# Mutating a nanobody against a DUF2283 domain-containing protein

The target, a DUF2283 domain-containing protein from Chloroflexota: MIDLQYDEEADAIYIRLSDKDYSYGEELDRERRVDYAADATPIGVELLCISTGVDLRDLPEQKTIAKLLAKHRVKVLAS

The starting nanobody: QVQLQESGGGLVQAGGSLRLSCAASERISDFFYMGWFRQGPGKEREFAAAINGWIGRTYYADSVKGRFTISRDNDKNTVYLQMNSLKPDDTAVYYCAAVTEYLADRYTLPELYAYWGQGTQVTVSS

A model of the two together, with the target as the first chain:
Amino acid sequence: MIDLQYDEEADAIYIRLSDKDYSYGEELDRERRVDYAADATPIGVELLCISTGVDLRDLPEQKTIAKLLAKHRVKVLAS
Amino acid sequence: QVQLQESGGGLVQAGGSLRLSCAASERISDFFYMGWFRQGPGKEREFAAAINGWIGRTYYADSVKGRFTISRDNDKNTVYLQMNSLKPDDTAVYYCAAVTEYLADRYTLPELYAYWGQGTQVTVSS
Repeated sequence: MIDLQYDEEADAIYIRLSDKDYSYGEELDRERRVDYAADATPIGVELLCISTGVDLRDLPEQKTIAKLLAKHRVKVLAS
Repeated sequence: QVQLQESGGGLVQAGGSLRLSCAASERISDFFYMGWFRQGPGKEREFAAAINGWIGRTYYADSVKGRFTISRDNDKNTVYLQMNSLKPDDTAVYYCAAVTEYLADRYTLPELYAYWGQGTQVTVSS
């Protein structure tokens, strides 16, 4: 199940990619984190500072994430 | 109407352990955060631990990290706080709290949580 919550006050988004249970997370940088299940399935993505644009490089499910961000009028940075 | 009910508080000597439970009237997956705040004598209510209802990711205050473990049982709509290596400074009323919204880094702010239990007293004697 894919779902999204936006926190306007914190300028941040959390995207759920899967119903699997959390095992560990990996920070790609200070603004982007991916949460994983034990089998390494990506299950969530946390994106910060989204008003200045979101960098999709190295994120899982990039096409799905890009569509969700566009639907919510969040800027995606050119790669 | 969301209801949260804590149990498991009590008196314990320093170094001991307790396990708190919080039973919810709704599914844990309805909440982005469900967890625990505590209020010690003469102190403000402070964040202790929370679990994300969507995927089960856990969050801890630095003061309890390594000693407390939060967990959930989705079938029972219940969240648990296992408290080990207890110190007198852990003495507080522990409140179960929940909120449906993603709060990013503000999940430690009690004023943003919509649902609260009545609290359970934990007393750690020296």

The site consists mostly of target strands, which display polar Gln5, acidic Asp7, Asp35 and Glu46, and packing surfaces at Ala12, Tyr14 and Ile43. A target loop adds Asp21 and Tyr22. The nanobody meets them chiefly through CDR2 (Trp54, Ile55, Arg57) and CDR3 (Thr100, Tyr102, Arg106), along with Phe32 of CDR1.

All structures and binding effects here, however plausible, are computed rather than measured. Each mutant is compared with the reference, the best design up to that point.

## R57N/Y102S

R57N/Y102S is a large predicted loss for binding. In the reference, Arg57 forms salt bridges with target Asp35 and Glu46, while Tyr102 lies across target Gln5, Asp7, Ala12, Ile13 and Tyr14. The shorter replacements probably cannot reach as far, but the mutant has no reliable pose and the two effects cannot be separated.

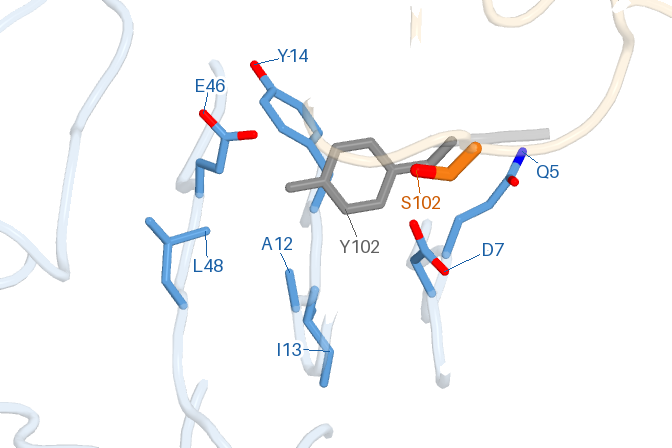
Y102S, laid onto the reference pose near target Gln5, Tyr14 and Glu46, with the old side chain gray, the new one orange and target residues blue. Each close-up shows one of several predicted models, with close polar atoms joined by dashes; only those that persist from model to model count as bonds in the text.

## Y102N

Model output for Y102N: severely impaired binding to the target. This mutation alone leaves the nanobody without a dependable placement. The starting CDR3 appears to need the tyrosine's packing, its hydrogen bond to target Glu46, or both.

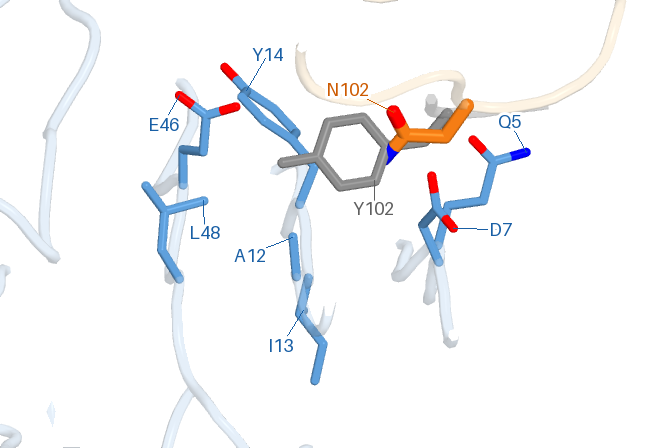
Y102N beside target Gln5, Asp7, Tyr14 and Glu46.

## R57Y

When R57Y is introduced into the reference, predicted binding declines sharply. The new ring still rests against target Tyr22, but the salt bridges to target Asp35 and Glu46 disappear. Aromatic packing seems a poor substitute for charge pairing here, even though it removes a positive charge near target Arg33.

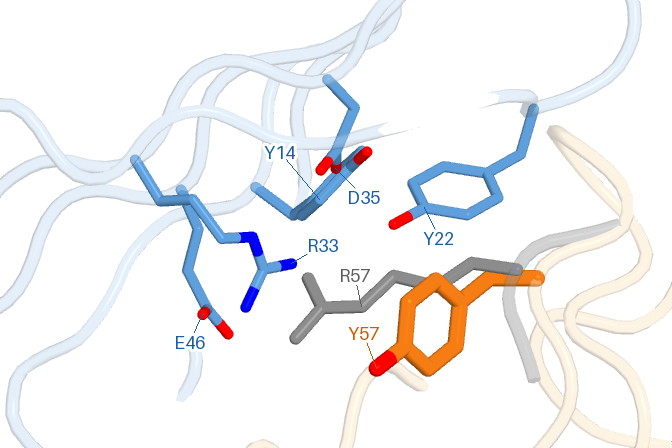
R57Y beside target Tyr22, Arg33, Asp35 and Glu46.

## D105G

D105G is a predicted gain for binding. Asp105 in CDR3 only grazes target Ala10, and glycine makes no lasting contact, but neighbouring Ala104 acquires a backbone hydrogen bond to target Asp7. Glycine may let the loop settle, and shedding a negative charge near an acidic surface may also help. This mutant becomes the reference.

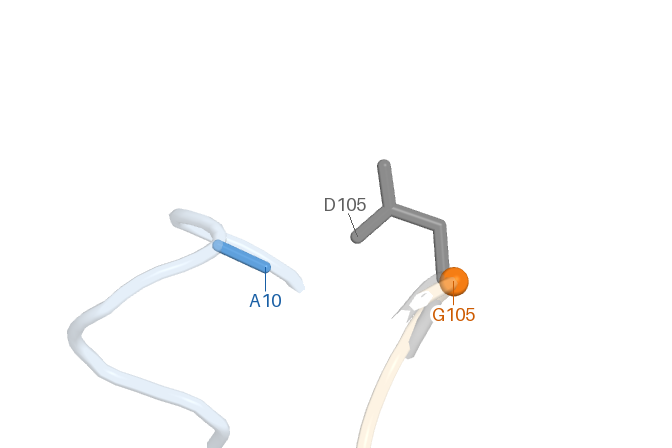
D105G near target Ala10.

## I55L/Y102F

Model output for I55L/Y102F: much weaker binding. Leu55 keeps the backbone hydrogen bond with target Tyr22 but stops packing against that residue and Asp35. Phe102 preserves the ring contacts but lacks the hydroxyl that bonds to target Glu46. Binder Trp54 also loses target Leu4 and Tyr14. Even conservative mutations can disturb a fit, though either could be responsible here.

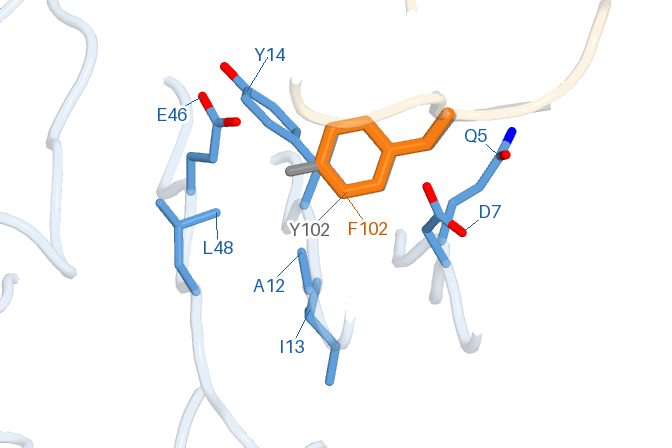
Y102F among target Gln5, Ala12, Tyr14 and Glu46.

## W54H/A104Y

With W54H/A104Y in the reference, modelled binding falls steeply. Trp54 spans target Asp3, Leu4, Gln5, Tyr14 and Arg16, whereas the smaller histidine retains only Arg16. Binder Thr100 also loses its backbone bond to target Gln5. Tyr104 adds packing against target Ala10, Ala12, Glu46 and Leu48, which either fails to compensate or brings strain of its own.

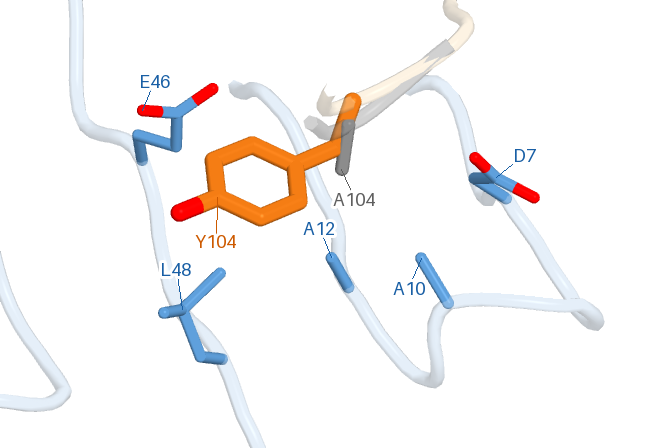
A104Y beside target Ala10, Ala12, Glu46 and Leu48.

## T100Y/Y102N/A104G

T100Y/Y102N/A104G is a computed gain for binding. Asn102 trades ring packing for hydrogen bonds to the backbone and side chain of target Gln5, while Tyr100 keeps its own backbone bond to that residue. The backbone bond to target Asp7 shifts from binder position 104 to Leu103, and Glu101 now leans on Asp7. The gain comes despite lost salt bridges from Arg57 to target Glu46 and from framework Arg72 to target Asp21.

Y102N was harmful in the starting design, so context matters. Perhaps glycines at 104 and 105 let the loop bring a short polar side chain against the target strand. All three mutations join the reference.

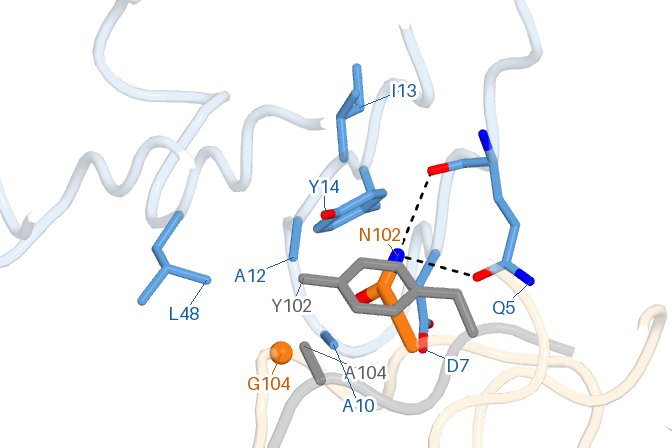
Y102N and A104G near target Gln5, Asp7, Ala10 and Ala12.

## V99P/N102Y/G104S

Model output for V99P/N102Y/G104S: strongly impaired binding. Tyr102 recovers broad packing, and both it and Ser104 hydrogen-bond to target Glu46. However, the asparagine's side-chain bonds and Tyr100's backbone bond to target Gln5 are gone. Pro99 makes no stable contact but could distort the loop. New contacts alone do not ensure a better prediction.

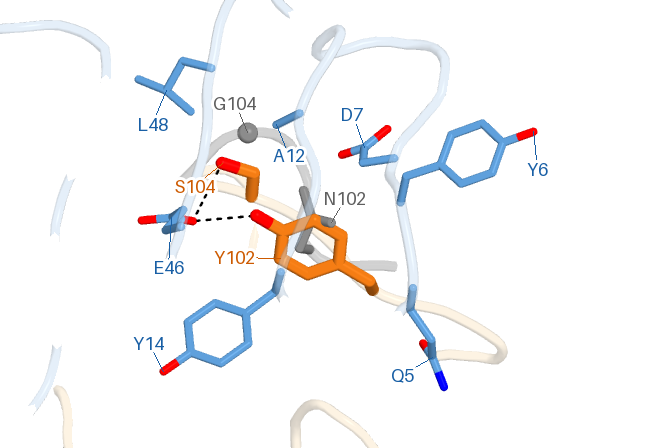
N102Y and G104S beside target Gln5, Asp7, Tyr14 and Glu46.

## I55V/Y100W/E101R

When I55V/Y100W/E101R enters the reference, predicted binding drops markedly. Arg101 forms salt bridges with target Asp7 and Glu9, and Trp100 keeps the backbone bond to target Gln5. Yet Asn102 loses its side-chain bonds to Gln5, Leu103 loses its bond to Asp7, and the shorter Val55 no longer packs against target Tyr22 or Asp35. These losses may outweigh the better charge match.

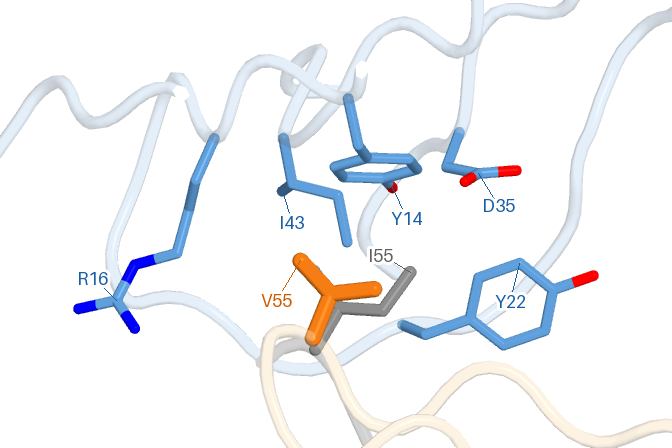
I55V among target Tyr14, Arg16, Tyr22, Asp35 and Ile43.

## R57S/R106I

R57S/R106I is a heavy loss for modelled binding. In the current reference, Arg57 lies against target Tyr22, while Arg106 merely brushes target Ala10. That makes shortening residue 57 the likelier cause, but the mutant yields no trustworthy complex to inspect.

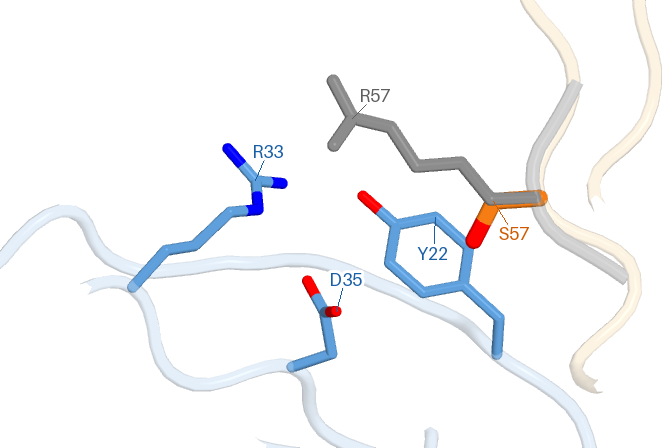
R57S, laid onto the reference pose, near target Tyr22, Arg33 and Asp35.

## V99T/Y107P

Model output for V99T/Y107P: improved binding to the target. Neither CDR3 position holds a stable target contact before or after. Between them, Glu101 gains a hydrogen bond to target Gln5, though it sits near the like charge of Asp7, and Asn102 gains one to the backbone of target Ala12. Tyr100 gives up its backbone bond to Gln5. The benefit is presumably indirect, through loop shape or stiffness. Both mutations are carried forward.

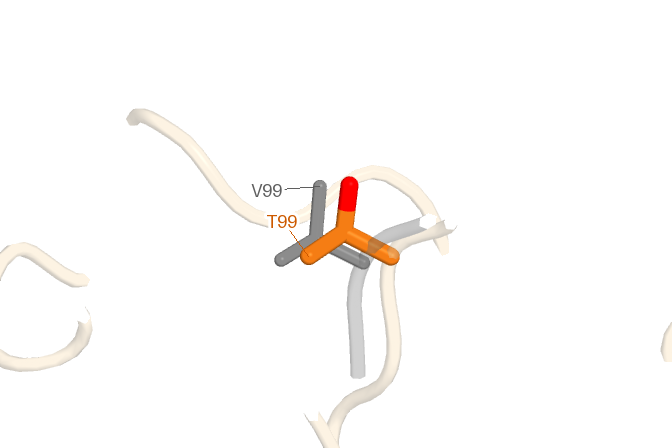
V99T, with no target residue close enough to draw.

## F32V/W54M/G56A

Adding F32V/W54M/G56A to the reference greatly reduces expected binding. Phe32 and Trp54 both press aromatic rings against target Tyr14, and Gly56 lightly touches target Tyr22. Removing the rings or restricting the CDR2 backbone could each matter, but no convincing pose emerges to tell which.

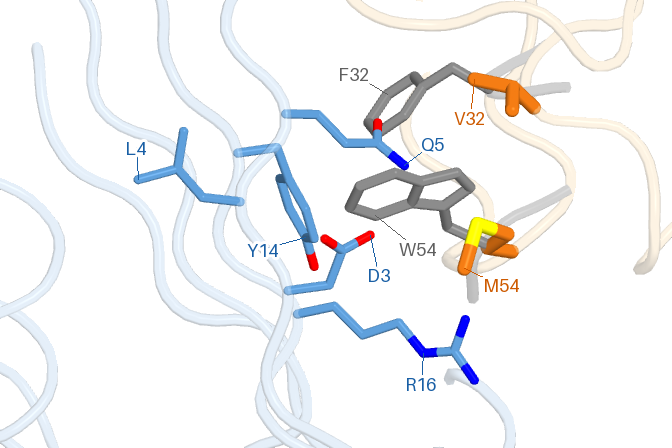
W54M and F32V near target Asp3, Leu4, Gln5, Tyr14 and Arg16.

## E101K/N102Y

E101K/N102Y is a major predicted loss for binding. Lysine might seem suited to the nearby target Asp7, yet it only skims target Gln5. Tyr102 packs broadly and bonds to target Glu46, but forfeits asparagine's side-chain bonds to target Gln5 and Ala12. The backbone bond to Asp7 moves from Leu103 back to Gly104, suggesting a return toward the earlier loop arrangement.

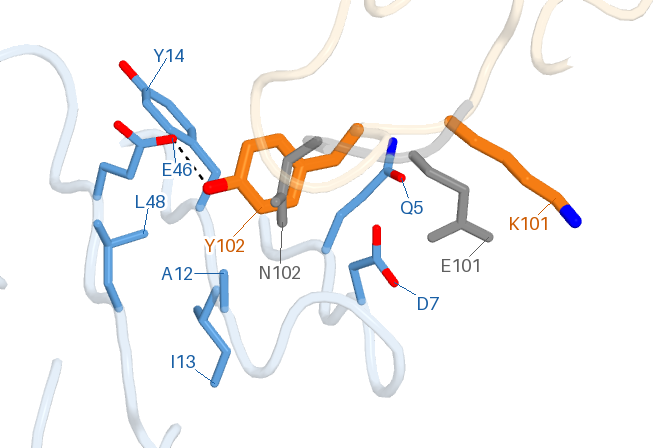
N102Y and E101K beside target Gln5, Asp7, Ala12 and Glu46.

## R57K

Model output for R57K: far poorer binding. Like arginine, lysine contacts target Tyr22 and sits near target Arg33, and binder Gly105 even gains a backbone bond to target Glu46. These contacts do not explain the loss, but positive charge alone appears insufficient at position 57.

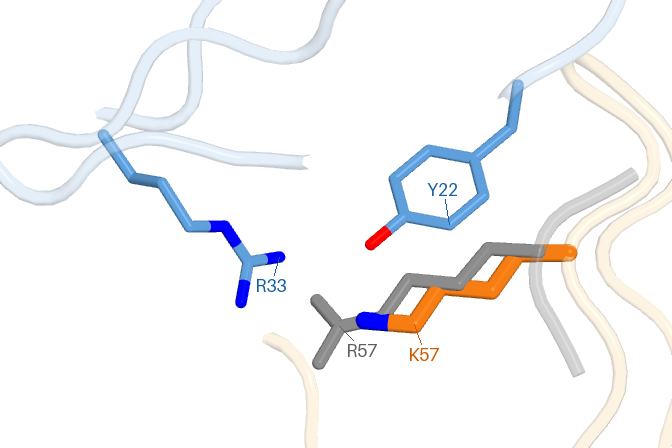
R57K beside target Tyr22 and Arg33.

## I55W/N102W

When I55W/N102W is introduced, computed binding declines steeply. Ile55 fits among target Tyr14, Tyr22, Asp35 and Ile43, and Asn102 lies close enough to bond with the target backbone. Tryptophan may be too bulky for either place, although the mutant's placement is too uncertain to confirm this.

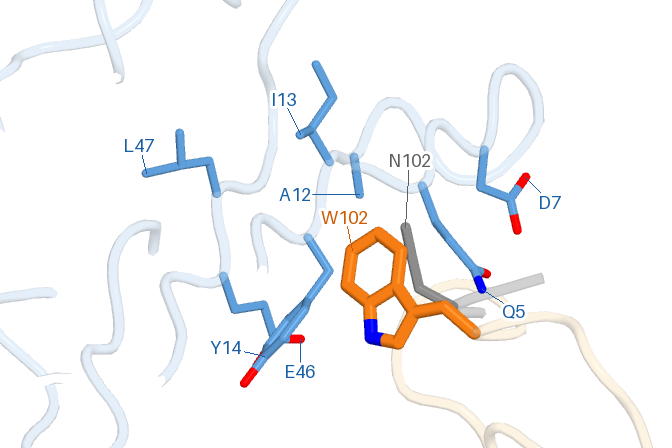
N102W near target Gln5, Asp7, Ala12 and Tyr14.

## G104F

G104F is a large loss for predicted binding. Gly104 sits at the edge of contact with target Asp7, Ala10, Ala12, Glu46 and Leu48, which might suggest a space to fill. With phenylalanine, however, no reliable pose forms. This loop probably needs glycine's small size or backbone freedom.

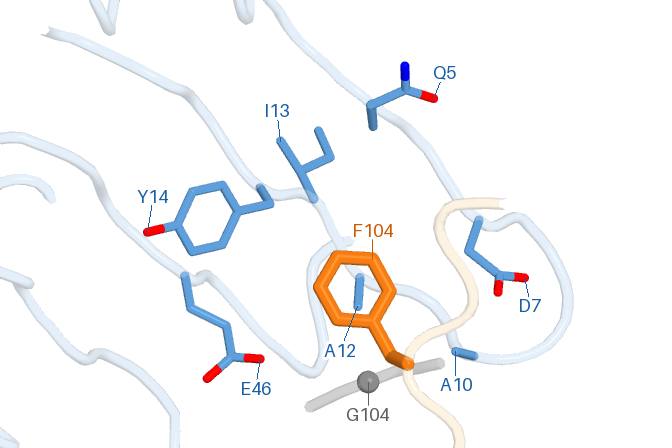
G104F near target Asp7, Ala10, Ala12 and Glu46.

## I55P/L103P

Model output for I55P/L103P: greatly impaired binding. Ile55 and Leu103 make backbone hydrogen bonds to target Tyr22 and Asp7, respectively. Proline lacks an amide hydrogen and constrains the chain, so it could disrupt either bond. Without a credible pose, this remains an inference.

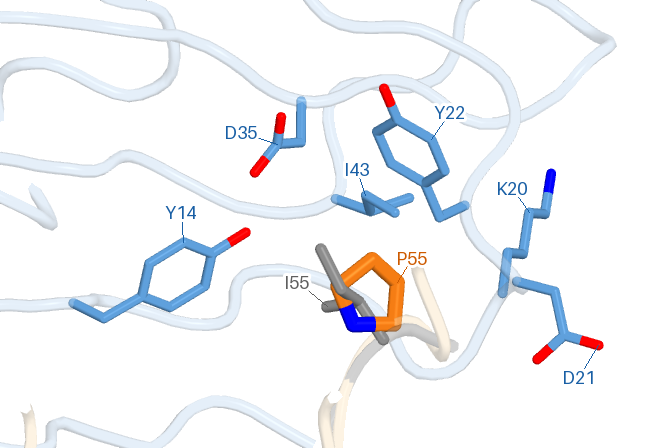
I55P, laid onto the reference pose, near target Tyr14, Tyr22, Asp35 and Ile43.

## The resulting design

The best design carries V99T/T100Y/Y102N/A104G/D105G/Y107P: QVQLQESGGGLVQAGGSLRLSCAASERISDFFYMGWFRQGPGKEREFAAAINGWIGRTYYADSVKGRFTISRDNDKNTVYLQMNSLKPDDTAVYYCAATYENLGGRPTLPELYAYWGQGTQVTVSS

Its predicted binding is far better than that of the starting nanobody, and its interface is modelled with confidence. Every retained mutation lies in CDR3.

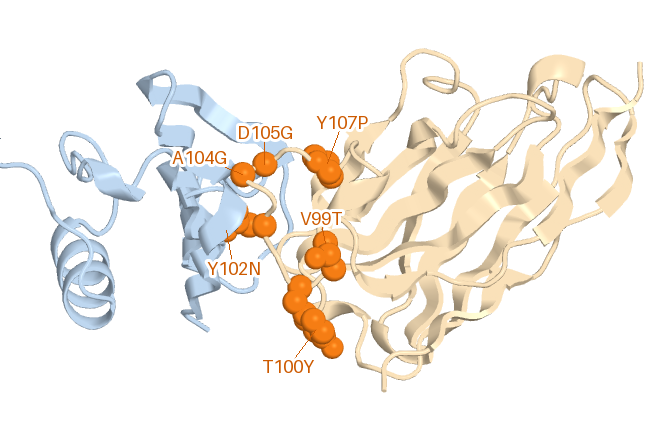
The final complex, with the target pale blue, the binder pale orange and side chains that differ from the start as orange spheres.

## What this target wants from a binder

The predictions favor keeping the CDR1 and CDR2 anchors: aromatic Phe32 and Trp54 against target Tyr14, branched Ile55 with its backbone bond to target Tyr22, and arginine specifically at 57. Of these, only Arg57 is tested alone. Framework Arg72 adds a salt bridge to target Asp21.

In CDR3, they favor hydrogen bonding along the target strands, with polar Glu101 and Asn102 engaging target Gln5, Asn102 reaching the backbone of target Ala12, and the Leu103 backbone meeting target Asp7. Asparagine is favored only in the remodelled loop containing Tyr100, Gly104 and Gly105, which Thr99 and Pro107 together appear to support.

The predictions argue against bulk at binder position 104 and, less directly, against proline where the backbone bonds to the target. They also discourage adding packing or salt bridges at the expense of the CDR3 hydrogen bonds.